The target was a bacterial mRNA interferase toxin of the RelE/StbE family, part of a type II toxin-antitoxin system. Its site combined an N-terminal strand with an adjacent helical surface.

Target sequence: MTASFTLRFRKQYQKLSQEHKTKFDKQLTFLLANLRHPSLRAKKYDETNDIWQARVDDDYRFYFQIDGETYVLLSIIPHPK

The starting binder was a nanobody, numbered here sequentially along its chain: QVQLQESGGGLVQAGGSLRLSCAASAAISSIYYVGWYRQAPGKERAAAAAASTASPGYAADSVKGRFTISRDNAKNTVYLQMNSLKPEDTAVYYCAALVESSLFRLYWGQGTQVTVSS

Modelled complex:
């Protein structure tokens, strides 16, 4: 599996604190190895548009689609508490 | 378009060391994330080690303490130092890099063979 990132995701990632960039980079490593890695808590988020949600930490989630062998990273945003 | 090329693989005796290089084309301005993945015969590709500009190196438990990532952004090159090699480390090694260019995209190298003899 490989990855591509939308312009929206790129802008959101670049605005993250260094702490959250670090946490996402680790989650990306897990995602590229195994979609079912427990730390990801990956699940289908929007059935109609086939959007998945995965965890960065308690505060942030990221969202992606699976297109063939590519994870298409759509957004990374705060999770409402 | 960015291209990654691994080099430095080969045959080495158990207990030996190798340094792999992952050179990026001149089109890259920076490397944010690098991962080294490996695929042993008959197995799926697995993560070995990763690092980014935002975090220190990460290593899988099977290679922790033996493999170290370093980088030279001026040369657009990433290194994997592999020490105390074991026959179980035999695999094709791939680098993957998240590069900030006109695209924010993960690129994969073509792989380099590492063979560790007993």
């Amino acid at each position: 599996m490989t990855a591509s990132f939308t312009l929206r995701f790129r802008k959101q990632y670049q605005k993250l604190s260094q702490e959250h960039k670090t946490k996402f980079d680790k989650q990306l490593t897990f995602l590229l190895a195994n979609l079912r890695h427990p730390s990801l808590r990956a699940k289908k988020y929007d059935e109609t548009n086939d959007i998945w949600q995965a965890r960065v930490d308690d505060d942030y989630r990221f969202y992606f689609q699976i297109d063939g062998e590519t994870y298409v990273l759509l957004s990374i945003i705060p999770h409402p508490k | 378009q960015v291209q990654l090329q691994e080099s430095g693989g080969g045959l080495v005796q158990a207990g030996g060391s190798l340094r792999l290089s992952c050179a990026a084309s001149a089109a890259i301005s920076s490397i944010y994330y690098v991962g080294w993945y490996r695929q042993a015969p008959g197995k799926e590709r697995a993560a070995a080690a990763a690092a980014s500009t935002a975090s220190p190196g990460y290593a899988a438990d099977s290679v922790k303490g033996r493999f170290t990532i370093s980088r030279d952004n001026a040369k657009n090159t990433v290194y994997l130092q592999m020490n105390s090699l074991k026959p179980e480390d035999t695999a094709v090694y791939y680098c993957a890099a998240l590069v900030e260019s006109s695209l924010f995209r993960l690129y994969w190298g073509q792989g380099t063979q590492v063979t560790v003899s007993s």

All structures and binding outcomes were computed rather than measured. Initially, the binder's CDR1 Y33 and CDR2 S52, A54, S55 and Y58 lay against the target helix spanning K21 to F30. In CDR3, F104 and L106 paired backbone to backbone with target F5 and A3, while E100 formed a salt bridge with target R10.

The predicted effect of S102->G/L106->I was strongly positive. Serine had only grazed target R10, and glycine made no steady contact. I106 kept leucine's contacts with target A3 and L32 and added a hydrogen bond to the T2 backbone, while binder R105 settled against target S4. A β-branched residue may have suited the strand pairing, although the mutations were not separated. This became the best design so far.

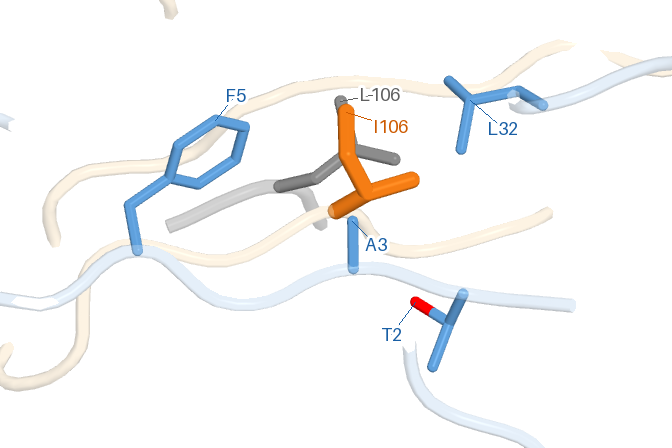
L106->I beside target T2, A3, F5 and L32, with the old side chain gray, the new one orange and target residues blue. Only one of the repeated predictions is pictured each time, with dashes for its possible hydrogen bonds; a bond that most other predictions lack is treated as absent in the text.

Given S55->M, the binder was expected to bind far worse. Methionine lost serine's hydrogen bond to target D25 and lay against Q18 and T22. The pose shifted, and binder Y33 lost its hydrogen bond to target T29, suggesting that the longer side chain did not fit this arrangement.

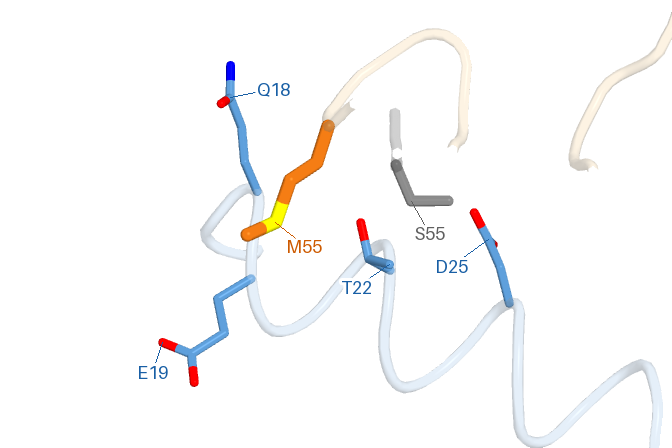
S55->M beside target Q18, T22 and D25.

L98->Y raised predicted affinity and was kept. Both residues rested on target F5, but tyrosine offered an aromatic partner for its ring. Binder I106 also reached F5 as F104 left that side chain. The E100 salt bridge to target R10 disappeared, so it was apparently dispensable.

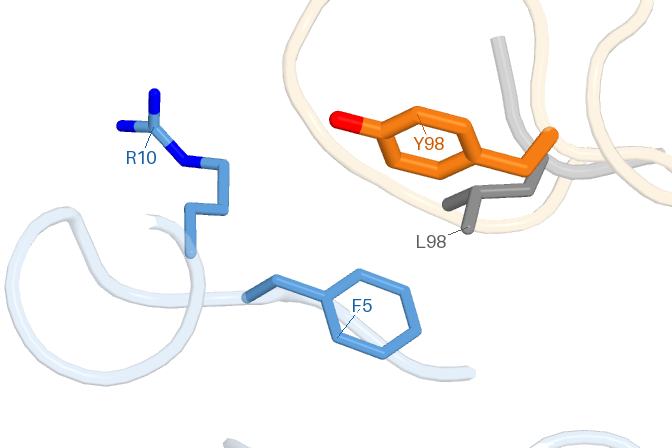
L98->Y beside target F5 and R10.

The modelled effect of Y33->F/F104->W was strongly negative, and no reliable pose emerged. Y33 had hydrogen-bonded to target T29, and F104 had lain against target R10. The bulkier indole may have crowded the strand, but neither mutation could be blamed individually.

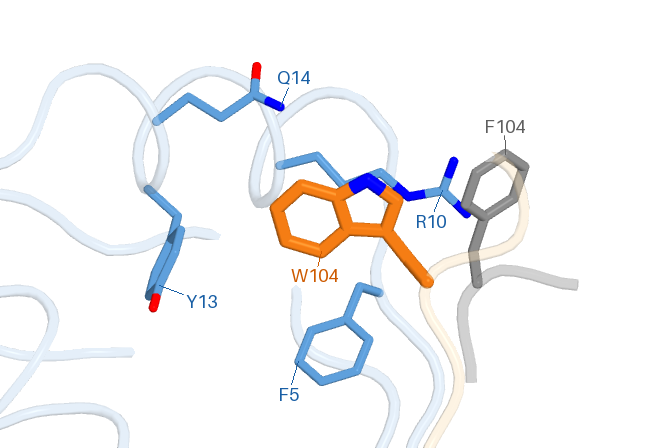
F104->W beside target F5, R10, Y13 and Q14.

With Y58->V/Y98->L, the binder was predicted to bind much worse. Y58 had covered target K26, T29 and F30, a patch that the short valine seemed unable to reach. L98 still touched target F5, but I106 no longer did, and binder Y32 lost its hold on target Y13.

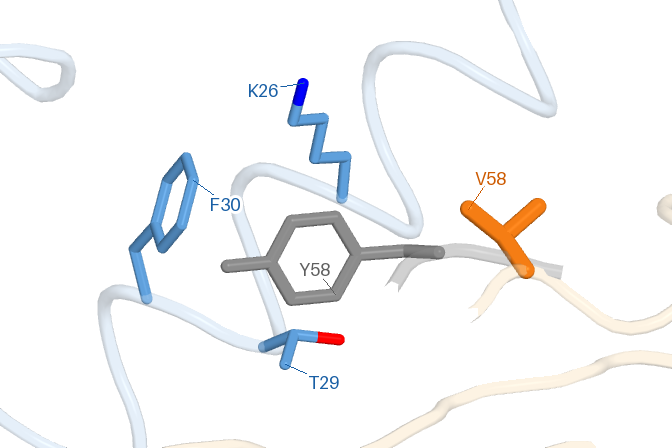
Y58->V beside target K26, T29 and F30.

Y33->F/S55->M increased computed affinity and gave the best design so far. Without the hydroxyl, F33 exchanged a hydrogen bond to target T29 for nonpolar contact across L28, T29 and L32. M55 lay along target T22, D25 and K26. Both mutations had appeared in poorer mutants, so context mattered: F33, or the Y98 acquired earlier, may have let the helix sit where methionine could fit.

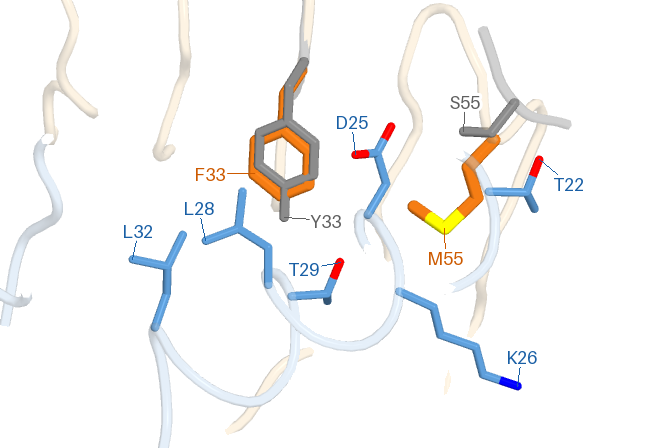
Y33->F/S55->M beside target T22, D25, K26, L28, T29 and L32.

The predicted effect of F33->L was sharply negative. Where the ring had covered target L28, T29 and L32, leucine merely brushed D25 and T29. Binder Y37 lost target L32, and F104 lost its backbone pairing with target F5. Hydrophobicity alone seemed insufficient without the ring's breadth.

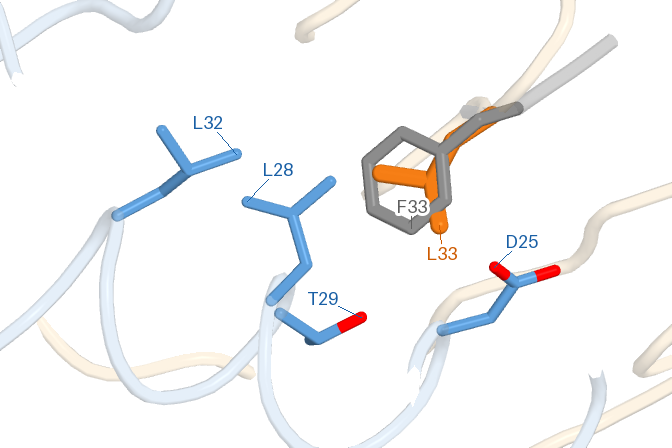
F33->L beside target D25, L28, T29 and L32.

Given A50->F/R105->L, the binder was expected to bind far worse, and it could not be placed with confidence. A50 had sat against target T29, perhaps leaving no room for a ring, while R105 had rested on target S4. Either change could have been responsible.

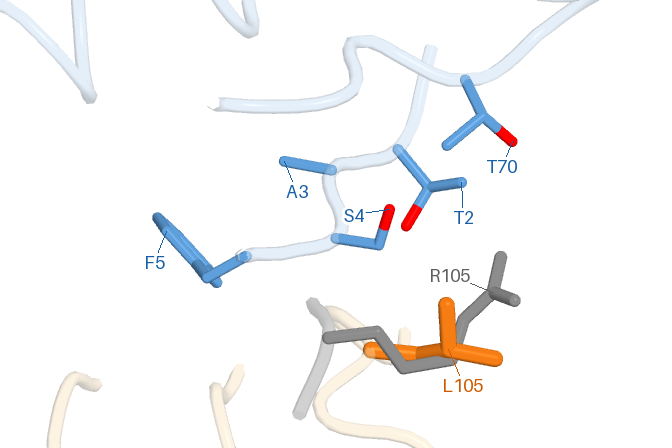
R105->L beside target T2, A3, S4, F5 and T70.

Y58->N/A96->P greatly lowered predicted affinity and left the pose uncertain. Asparagine removed the ring that had covered target K26, T29 and F30. A96 had made no steady contact, but proline, lacking a backbone NH, may have distorted the base of CDR3.

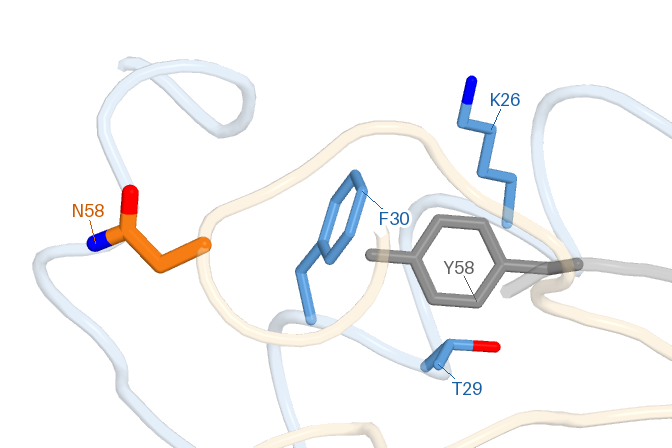
Y58->N laid onto the earlier design's pose, beside target K26, T29 and F30.

The computed effect of F33->Y/I106->L was negative. Y33 regained its hydrogen bond to target T29 but gave up the nonpolar contacts of F33. L106 kept its backbone bonds and contact with target L32, yet no longer nestled against A3 or F5. The added polar bond apparently did not repay the lost packing.

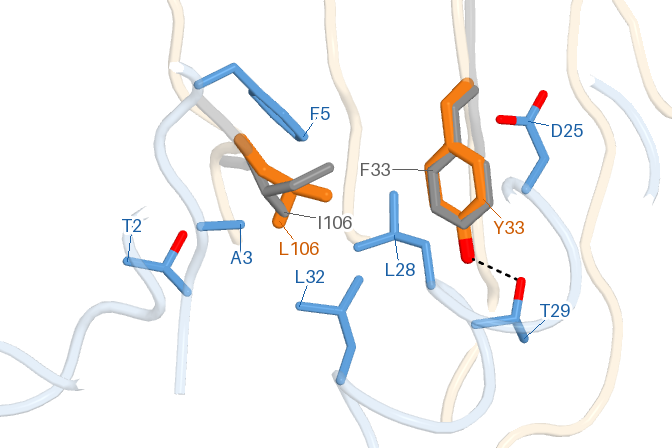
F33->Y/I106->L beside target T2, A3, F5, L28, T29 and L32.

With Y58->R/Y98->R, the binder was predicted to bind far worse, and no dependable pose was found. The tyrosines had engaged target F30 and F5, respectively. Their replacements put positive charge where target K26 and R10 lay nearby, so repulsion may have compounded the loss of the rings.

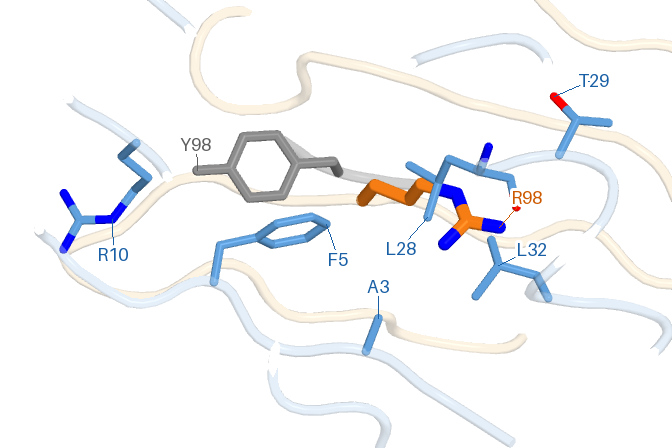
Y98->R laid onto the earlier design's pose, beside target A3, F5, R10 and L32.

A54->N/Y58->E reduced modelled affinity. N54 gained a hydrogen bond to target Y13 and kept its contacts with K21 and T22, but lost alanine's backbone bond to Q18. E58 formed a salt bridge with target K26 while leaving T29 and F30 uncovered. Charge pairing seemed a poor substitute for the ring, although N54 may have shared the cost.

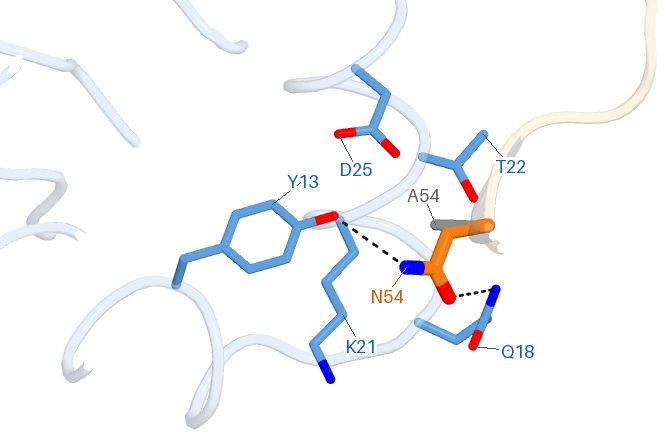
A54->N beside target Y13, Q18, K21, T22 and D25.

The predicted effect of A50->R/F104->Y was strongly negative, with no trustworthy pose. Arginine introduced bulk and charge where alanine had met target T29, and tyrosine added a hydroxyl to the ring that had lain on target R10. Crowding at position 50 was plausible but unproven.

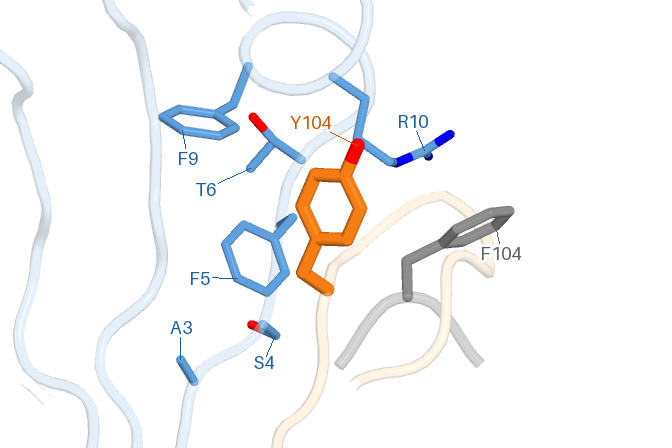
F104->Y laid onto the earlier design's pose, beside target S4, F5, F9 and R10.

Given T53->M/I106->L, the binder was expected to bind worse. Methionine, like threonine, only skimmed target Q18. L106 retained its backbone bonds and its packing against target A3 and L32, but again lost F5. That recurring loss suggested that isoleucine's shape fitted this corner better.

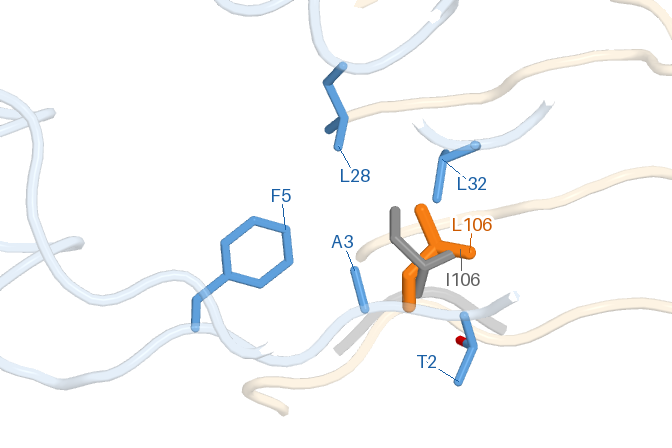
I106->L beside target T2, A3, F5, L28 and L32.

F33->L/F104->I sharply lowered predicted affinity, and the complex had no convincing pose. The mutant lacked both the ring over target L28, T29 and L32 and the ring against target R10. Since L33 had been damaging alone, this said little about I104.

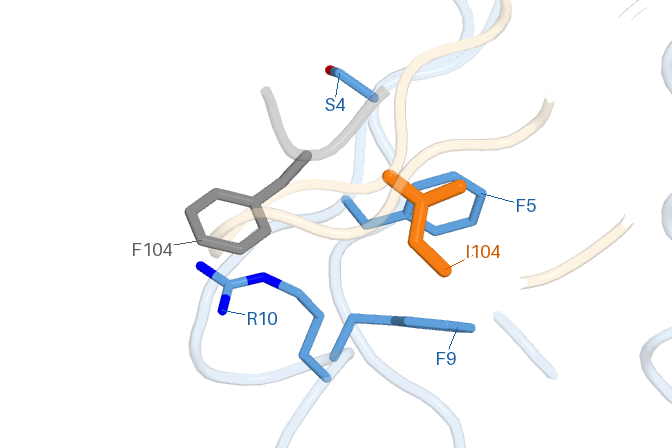
F104->I laid onto the earlier design's pose, beside target S4, F5, F9 and R10.

The modelled effect of Y98->I was strongly negative. The binder adopted a different pose, in which I98 met target L28, T29 and L32 instead of F5. Leucine had reached F5 from this position, so the shorter, β-branched isoleucine may have been unable to anchor CDR3 there.

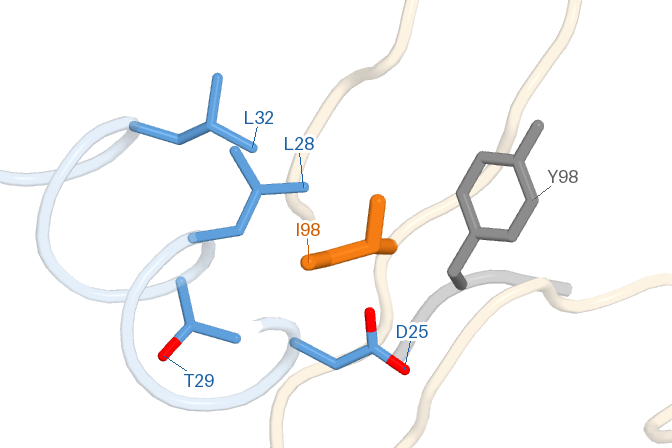
Y98->I with the old binder laid onto the new pose, beside target D25, L28, T29 and L32.

With F104->R, the binder was predicted to bind far worse and had no well-defined pose. Phenylalanine had paired with the backbone of target F5 and lain against R10. Arginine probably replaced a favorable meeting of ring and cation with repulsion between like charges.

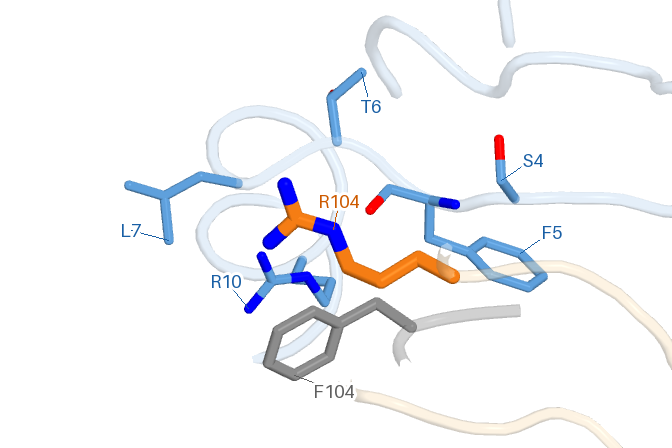
F104->R laid onto the earlier design's pose, beside target S4, F5, L7 and R10.

The best design overall carried Y33->F/S55->M/L98->Y/S102->G/L106->I. It had a confidently modelled interface and was predicted to bind far better than the starting nanobody.

Final sequence: QVQLQESGGGLVQAGGSLRLSCAASAAISSIYFVGWYRQAPGKERAAAAAASTAMPGYAADSVKGRFTISRDNAKNTVYLQMNSLKPEDTAVYYCAAYVESGLFRIYWGQGTQVTVSS

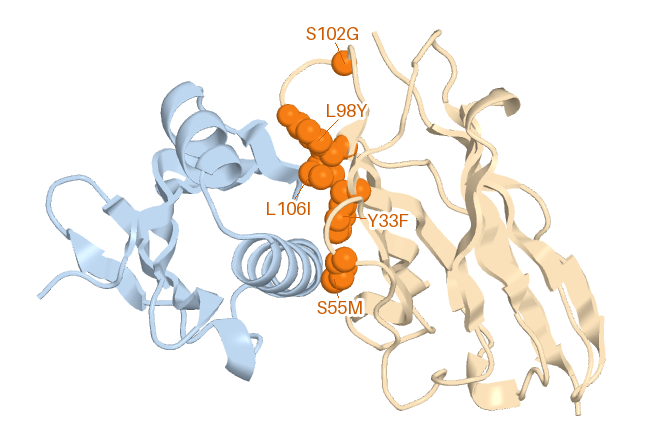
The whole final complex, with the target pale blue, the binder pale orange and side chains that differ from the start as orange spheres.

The predictions favored a binder that paired with the target's N-terminal strand and covered the neighboring helix with broad side chains. Along the strand, they favored F104 against target R10, I106 against target A3, F5 and L32, and Y98 against target F5, with backbone hydrogen bonds from positions 104 and 106 setting the register. On the helix, they favored F33 over target L28, T29 and L32, and Y58 over target K26, T29 and F30, supported by framework Y37. M55 suited the stretch from target T22 to K26 only in the company of F33 and Y98, and binder S52 kept a hydrogen bond to target D25.

They argued against aliphatic replacements for the rings at binder positions 33 and 98, and against positive charge at 104. Less directly, because the mutations came in pairs, they disfavored bulk at 50, leucine at 106, and trading the ring at 58 for a smaller or charged side chain.